Fitting a nanobody to the helices of FliT

How can a binder grip a surface where oily and charged side chains lie side by side? Burying a nonpolar group is usually favorable, but burying a charge strips it of water and calls for compensation. The helical site on our target, the bacterial flagellar protein FliT, poses this problem by mixing methionine, leucine and phenylalanine with lysine and glutamate.

Target sequence: MQDQQQFEQLMLQYNQLKNGAEEIKRMIEIEDFDSAMTMLKSRESLFLSCKCMRKYLELTEEQEKELNVLLEELKSLELSNIELLQSGMKQVQMELKRSQQAEKIQQAYDFDESQRGSIINYSD

Starting nanobody: DVQLVESGGGLVQPGGSLRLSCVASGFIFQLAGMGWVRQAPGKGLEWVSYISRADDTEYADSVEGRFAISRDNAKNTLYLQMNRLKPEDTAVYYCAKEYLVLADDPEDSLDIAGQGTQVTVSS

All structures and binding outcomes here come from computation, and none has been measured. Residues are numbered sequentially along each chain, not by an antibody scheme. Each trial mutates the parent, the best binder so far, in or beside its binding loops, CDR1, CDR2 and CDR3.

Does changing R to H at position 53 in CDR2, with D to Y at position 105 in CDR3, weaken or strengthen binding?

Result: It weakens predicted binding. In the parent, R53 forms a salt bridge with target E44 and a hydrogen bond to the backbone of target L40, while D105 pairs with target K55. The variant has no reliable bound structure, so we cannot tell which mutation is responsible.

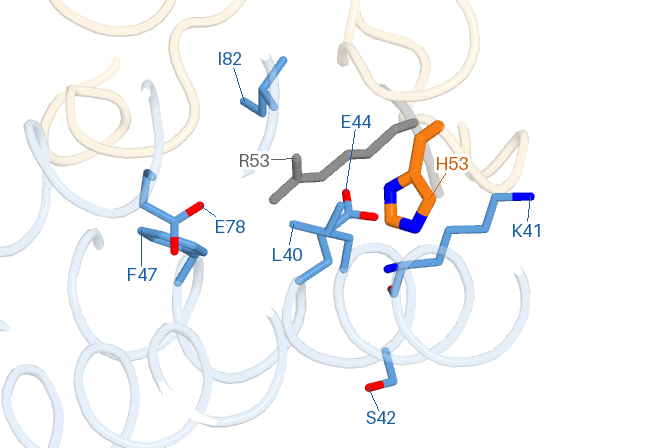
R to H at position 53, with the old side chain gray, the new one orange and target residues, including L40, K41 and E44, blue. Here and below, any dashes link polar atoms that lie close in one sampled model; the text counts only contacts that most of the models share.

Would F to T at position 27 and I to V at position 28, both in CDR1, make a stronger or a weaker candidate?

Result: Weaker, the model suggests. The parent's F27 only grazes target Q86, while I28 rests against target L85 and Q86. Both replacements are smaller and may cost packing or loop support, but the variant cannot be placed with confidence.

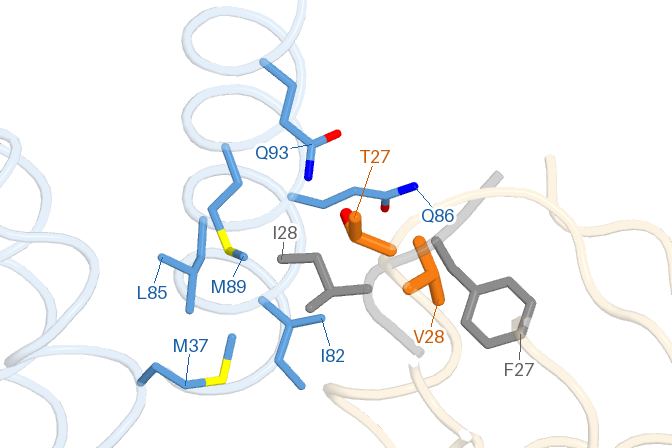
F to T at position 27 and I to V at position 28, with target L85, Q86 and M89.

Is the variant with only I to Y at position 28 a stronger binder than the parent?

Result: No, it is predicted to be weaker. No dependable pose shows what becomes of the packing against target L85 and Q86. Perhaps this spot suits isoleucine's shape better than a broad ring.

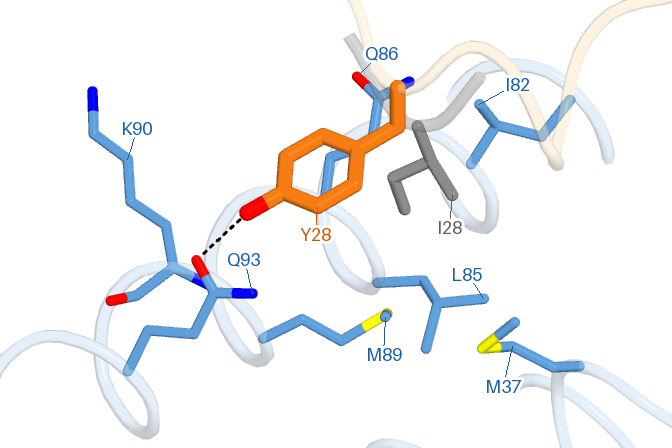
I to Y at position 28, with target L85, Q86, M89 and K90.

Does A to G at position 103 in CDR3 weaken or strengthen binding?

Result: Neither; predicted binding is about steady, and the parent stays. Alanine brushes target K51, and glycine brushes target K51 and R54. The lost methyl group apparently contributes little.

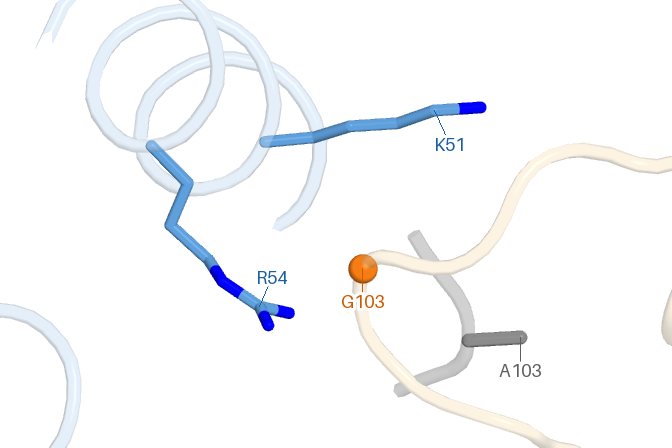
A to G at position 103 near target K51 and R54, with the old binder laid onto the new pose.

Would F to N at position 27 alone make a stronger or a weaker candidate?

Result: Weaker, by prediction. The faint contact of F27 with target Q86 does not explain this, and the variant yields no trustworthy pose. Since both variants with a small polar residue here lose ground, the ring may help shape CDR1.

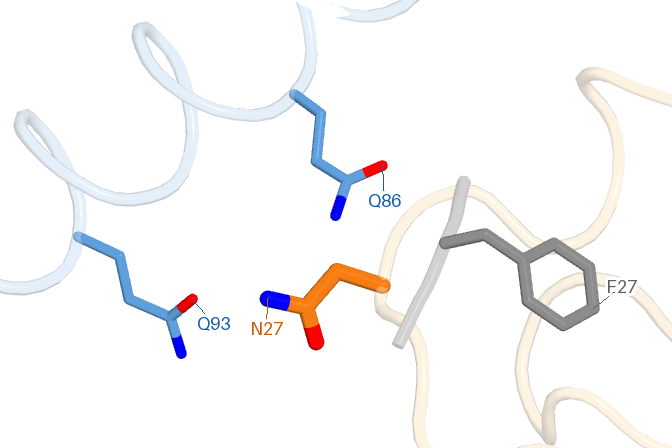
F to N at position 27 near target Q86 and Q93, with the variant laid onto the parent's pose.

Is the variant with L to I at position 31 in CDR1 a stronger binder than the parent?

Result: Yes, it is predicted to be far stronger, and it becomes the parent. Leucine lies against target M37, L40 and K41, and isoleucine keeps M37 and L40. Elsewhere, binder R53 gains packing against target K41 and E44, and binder V101 against target K75, while binder G26 loses its backbone hydrogen bond to target Q86. Isoleucine branches closer to the backbone, which may let the whole interface settle differently.

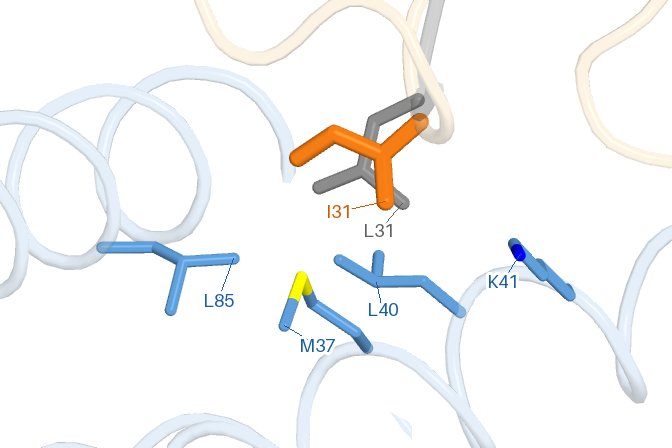
L to I at position 31, with target M37, L40, K41 and L85.

Does A to Y at position 54 in CDR2, with V to Q at position 101 in CDR3, weaken or strengthen binding?

Result: It greatly weakens predicted binding. The parent's A54 sits against target E44, and its V101 against target K75 and E78. Tyrosine may crowd one spot or glutamine be too polar for the other, but no credible pose settles the matter.

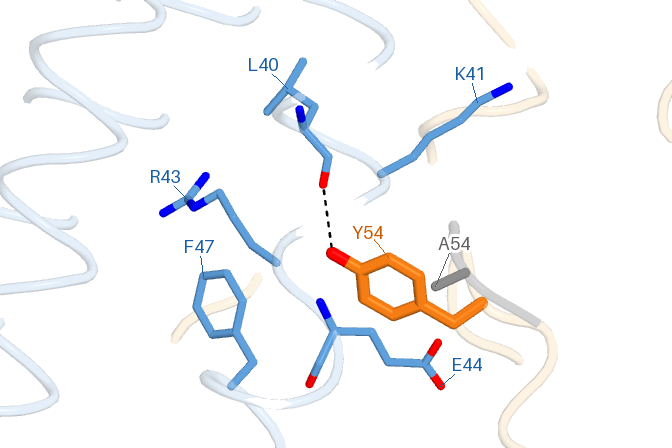
A to Y at position 54, with target K41, R43 and E44.

Would A to F at position 32 in CDR1, with D to Y at position 56 in CDR2, make a stronger or a weaker candidate?

Result: Stronger, the model suggests, and both are carried forward. A32 has no stable contact, whereas F32 reaches target I82 and Q86. D56 holds a negative charge near target E44, whereas Y56 lies against target E44, S45 and L48. The CDR1 backbone also gains hydrogen bonds to target Q86 and K90, though binder R53 loses packing and binder Q30 loses a hydrogen bond to target K41. Filling space and relieving repulsion could both help, but their effects are not separated.

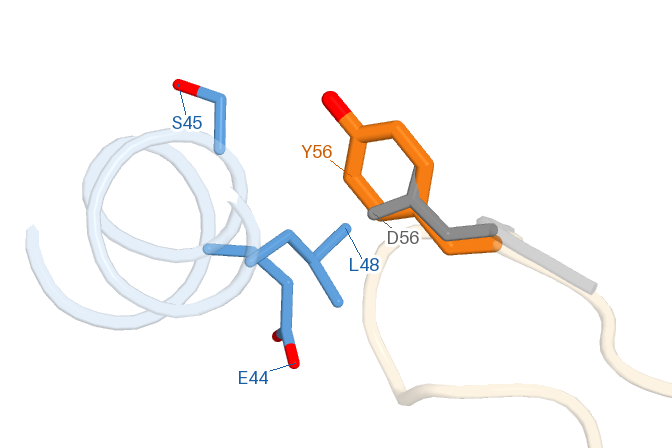
D to Y at position 56, with target E44, S45 and L48.

Is the variant with Y to V at position 56 and L to W at position 102, in CDR3, a stronger binder than the parent?

Result: No, it is modelled as weaker. Valine keeps target L48 but misses E44 and S45. Tryptophan retains leucine's contacts with target F47, L74 and K75 and adds E78, yet binder V101 comes away from target K75 and E78. A larger residue may gain contact at its neighbor's expense.

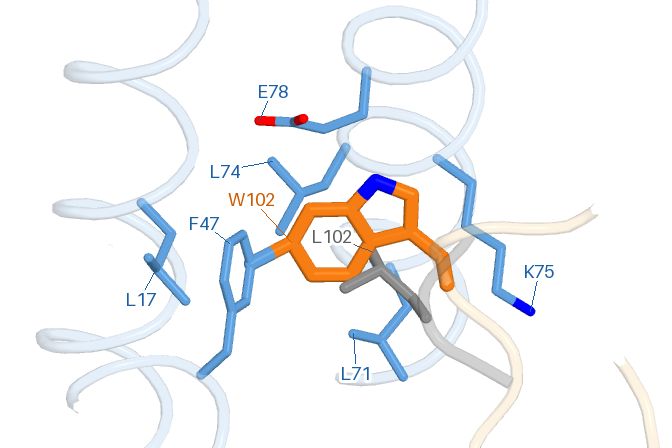
L to W at position 102, with target F47, L74, K75 and E78.

Does E to G at position 58, at the edge of CDR2, with L to D at position 102, weaken or strengthen binding?

Result: Neither; predicted binding holds about level, and the parent stays. Glycine gives up a salt bridge to target K51, and aspartate only skims target F47 and K75. Binder V101 also loses its packing and binder R53 its salt bridge to target E78, while binder Q30 gains target M89. The contacts do not explain why these losses cost so little.

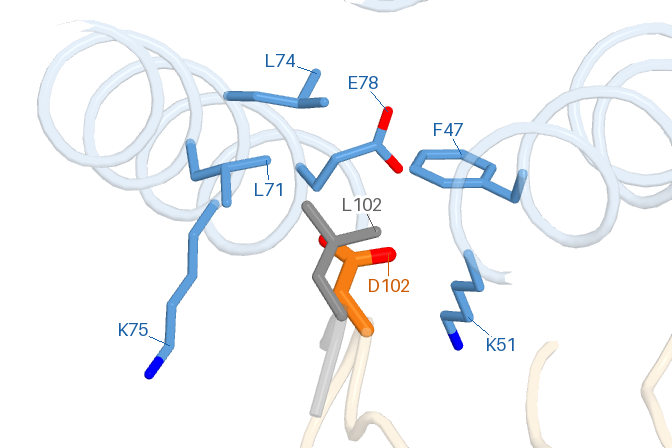
L to D at position 102, with target F47, L74 and K75.

Would V to I at position 101 and D to A at position 105 make a stronger or a weaker candidate?

Result: Weaker, by prediction. Position 101 shifts from target K75 and E78 to E78 and I82. Position 105 loses its light touch on target K55, and binder R53 now lies near the like-charged target R43. Any of these changes could contribute.

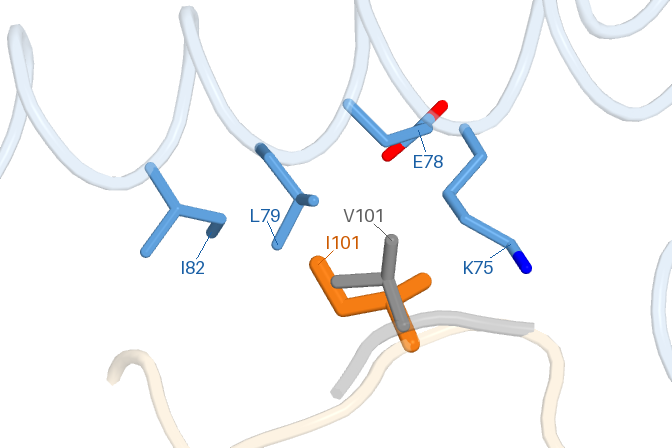
V to I at position 101, with target K75, E78 and I82.

Is the variant with A to R at position 54 and L to W at position 102 a stronger binder than the parent?

Result: No, it is predicted to be far weaker. The parent's A54 meets target E44, and its L102 meets target F47, L74 and K75, but the variant finds no convincing pose. Arginine might seem a natural partner for glutamate, yet both variants with a bulky residue at 54 fare very poorly. Room may be limited, although each carries another mutation.

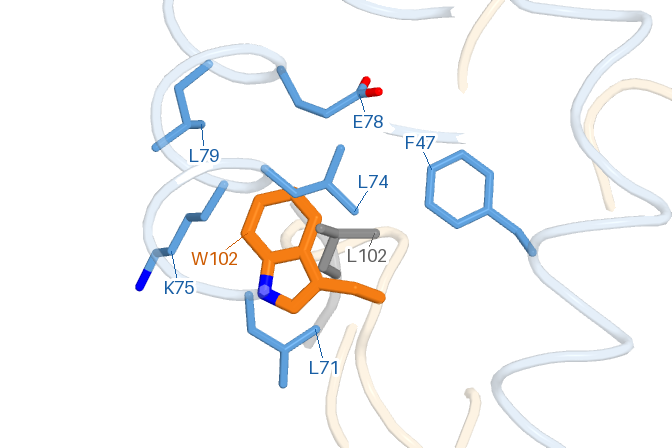
L to W at position 102, with target F47, L71, L74 and K75.

Does L to Y at position 100, with A to V at position 103, both in CDR3, weaken or strengthen binding?

Result: It strengthens predicted binding, giving a new parent. L100 has no lasting contact, while Y100 rests on target K75 and L79. Where alanine grazes target K51, V103 nestles against target F47, L71 and K75, and its backbone hydrogen bonds to target R54. Other contacts shift, but the likely benefit is that both underused positions now bury surface.

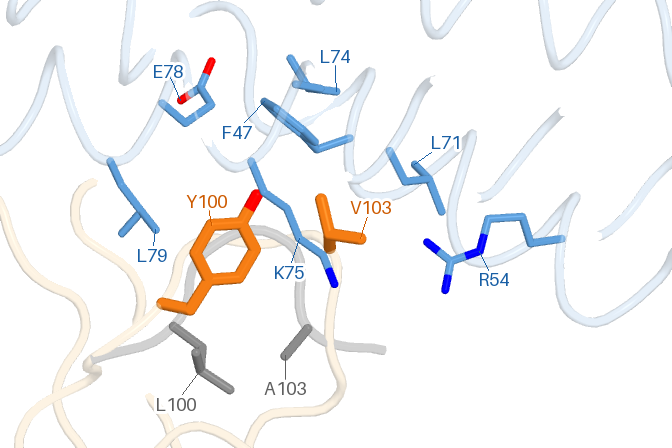
L to Y at position 100 and A to V at position 103 near target F47, R54, L71, K75 and L79, with the old binder laid onto the new pose.

Would R to Y at position 53 and Y to P at position 100 make a stronger or a weaker candidate?

Result: Far weaker, the model suggests. Y53 still meets target L40 and K41 but cannot form the salt bridge to target E44. P100 trades target K75 and L79 for I82, and binder V101 loses target E78. Proline restricts the backbone and may distort CDR3, though it is not tested alone.

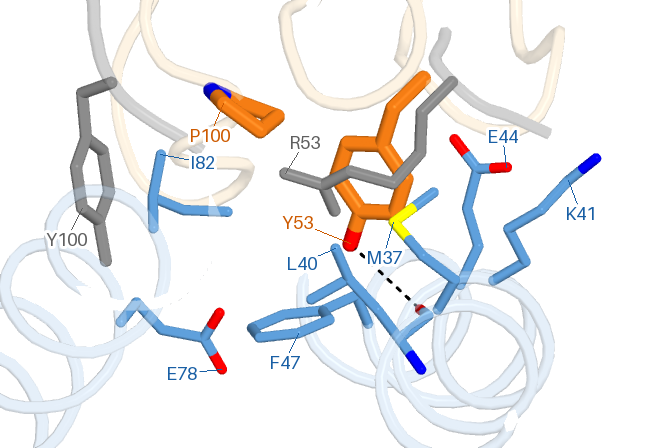
R to Y at position 53 and Y to P at position 100, with target L40, K41, E44 and I82.

Is the variant with only R to I at position 53 a stronger binder than the parent?

Result: No, it is predicted to be about equivalent, and the parent stays. Isoleucine drops the salt bridge to target E44, keeps target L40 and K41 and adds M37, while binder Y100 loses target K75. Nonpolar packing apparently can stand in for the charge pair.

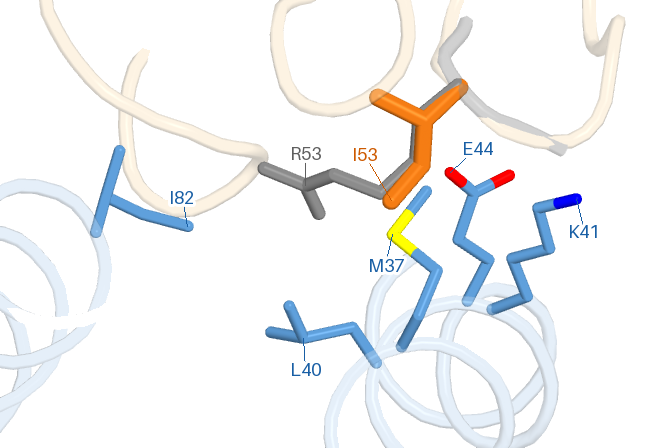
R to I at position 53, with target M37, L40, K41 and E44.

The best design overall carries I31, F32, Y56, Y100 and V103. It is predicted to bind far better than the start, with moderate confidence in the modelled interface.

Final nanobody: DVQLVESGGGLVQPGGSLRLSCVASGFIFQIFGMGWVRQAPGKGLEWVSYISRADYTEYADSVEGRFAISRDNAKNTLYLQMNRLKPEDTAVYYCAKEYYVLVDDPEDSLDIAGQGTQVTVSS

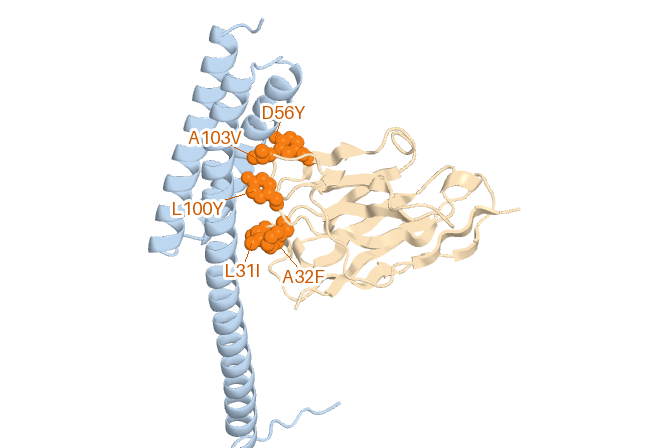
The final complex, with the target pale blue, the binder pale orange and side chains that differ from the start as orange spheres.

What does FliT want from a binder? In CDR1, the predictions favor isoleucine at 28 and 31 and phenylalanine at 32, together covering target M37, I82, L85, Q86, M89 and K90. In CDR2, they favor arginine or isoleucine at 53 against target L40 and K41, a small residue at 54, and tyrosine at 56 across target E44 and L48. In CDR3, they favor tyrosine at 100 and valine at 101 and 103, spanning target F47, L71, K75, E78 and L79. The gains at 32 and 56, and at 100 and 103, are seen only as pairs.

The predictions argue against small polar residues at 27 and tyrosine at 28. With less certainty, because the mutations come paired, they disfavor bulk at 54, an acid at 56, proline at 100, tryptophan at 102 and loss of aspartate at 105. Some salt bridges appear dispensable, and overall the predictions favor well-fitted branched and aromatic side chains, even beside the target's charged residues.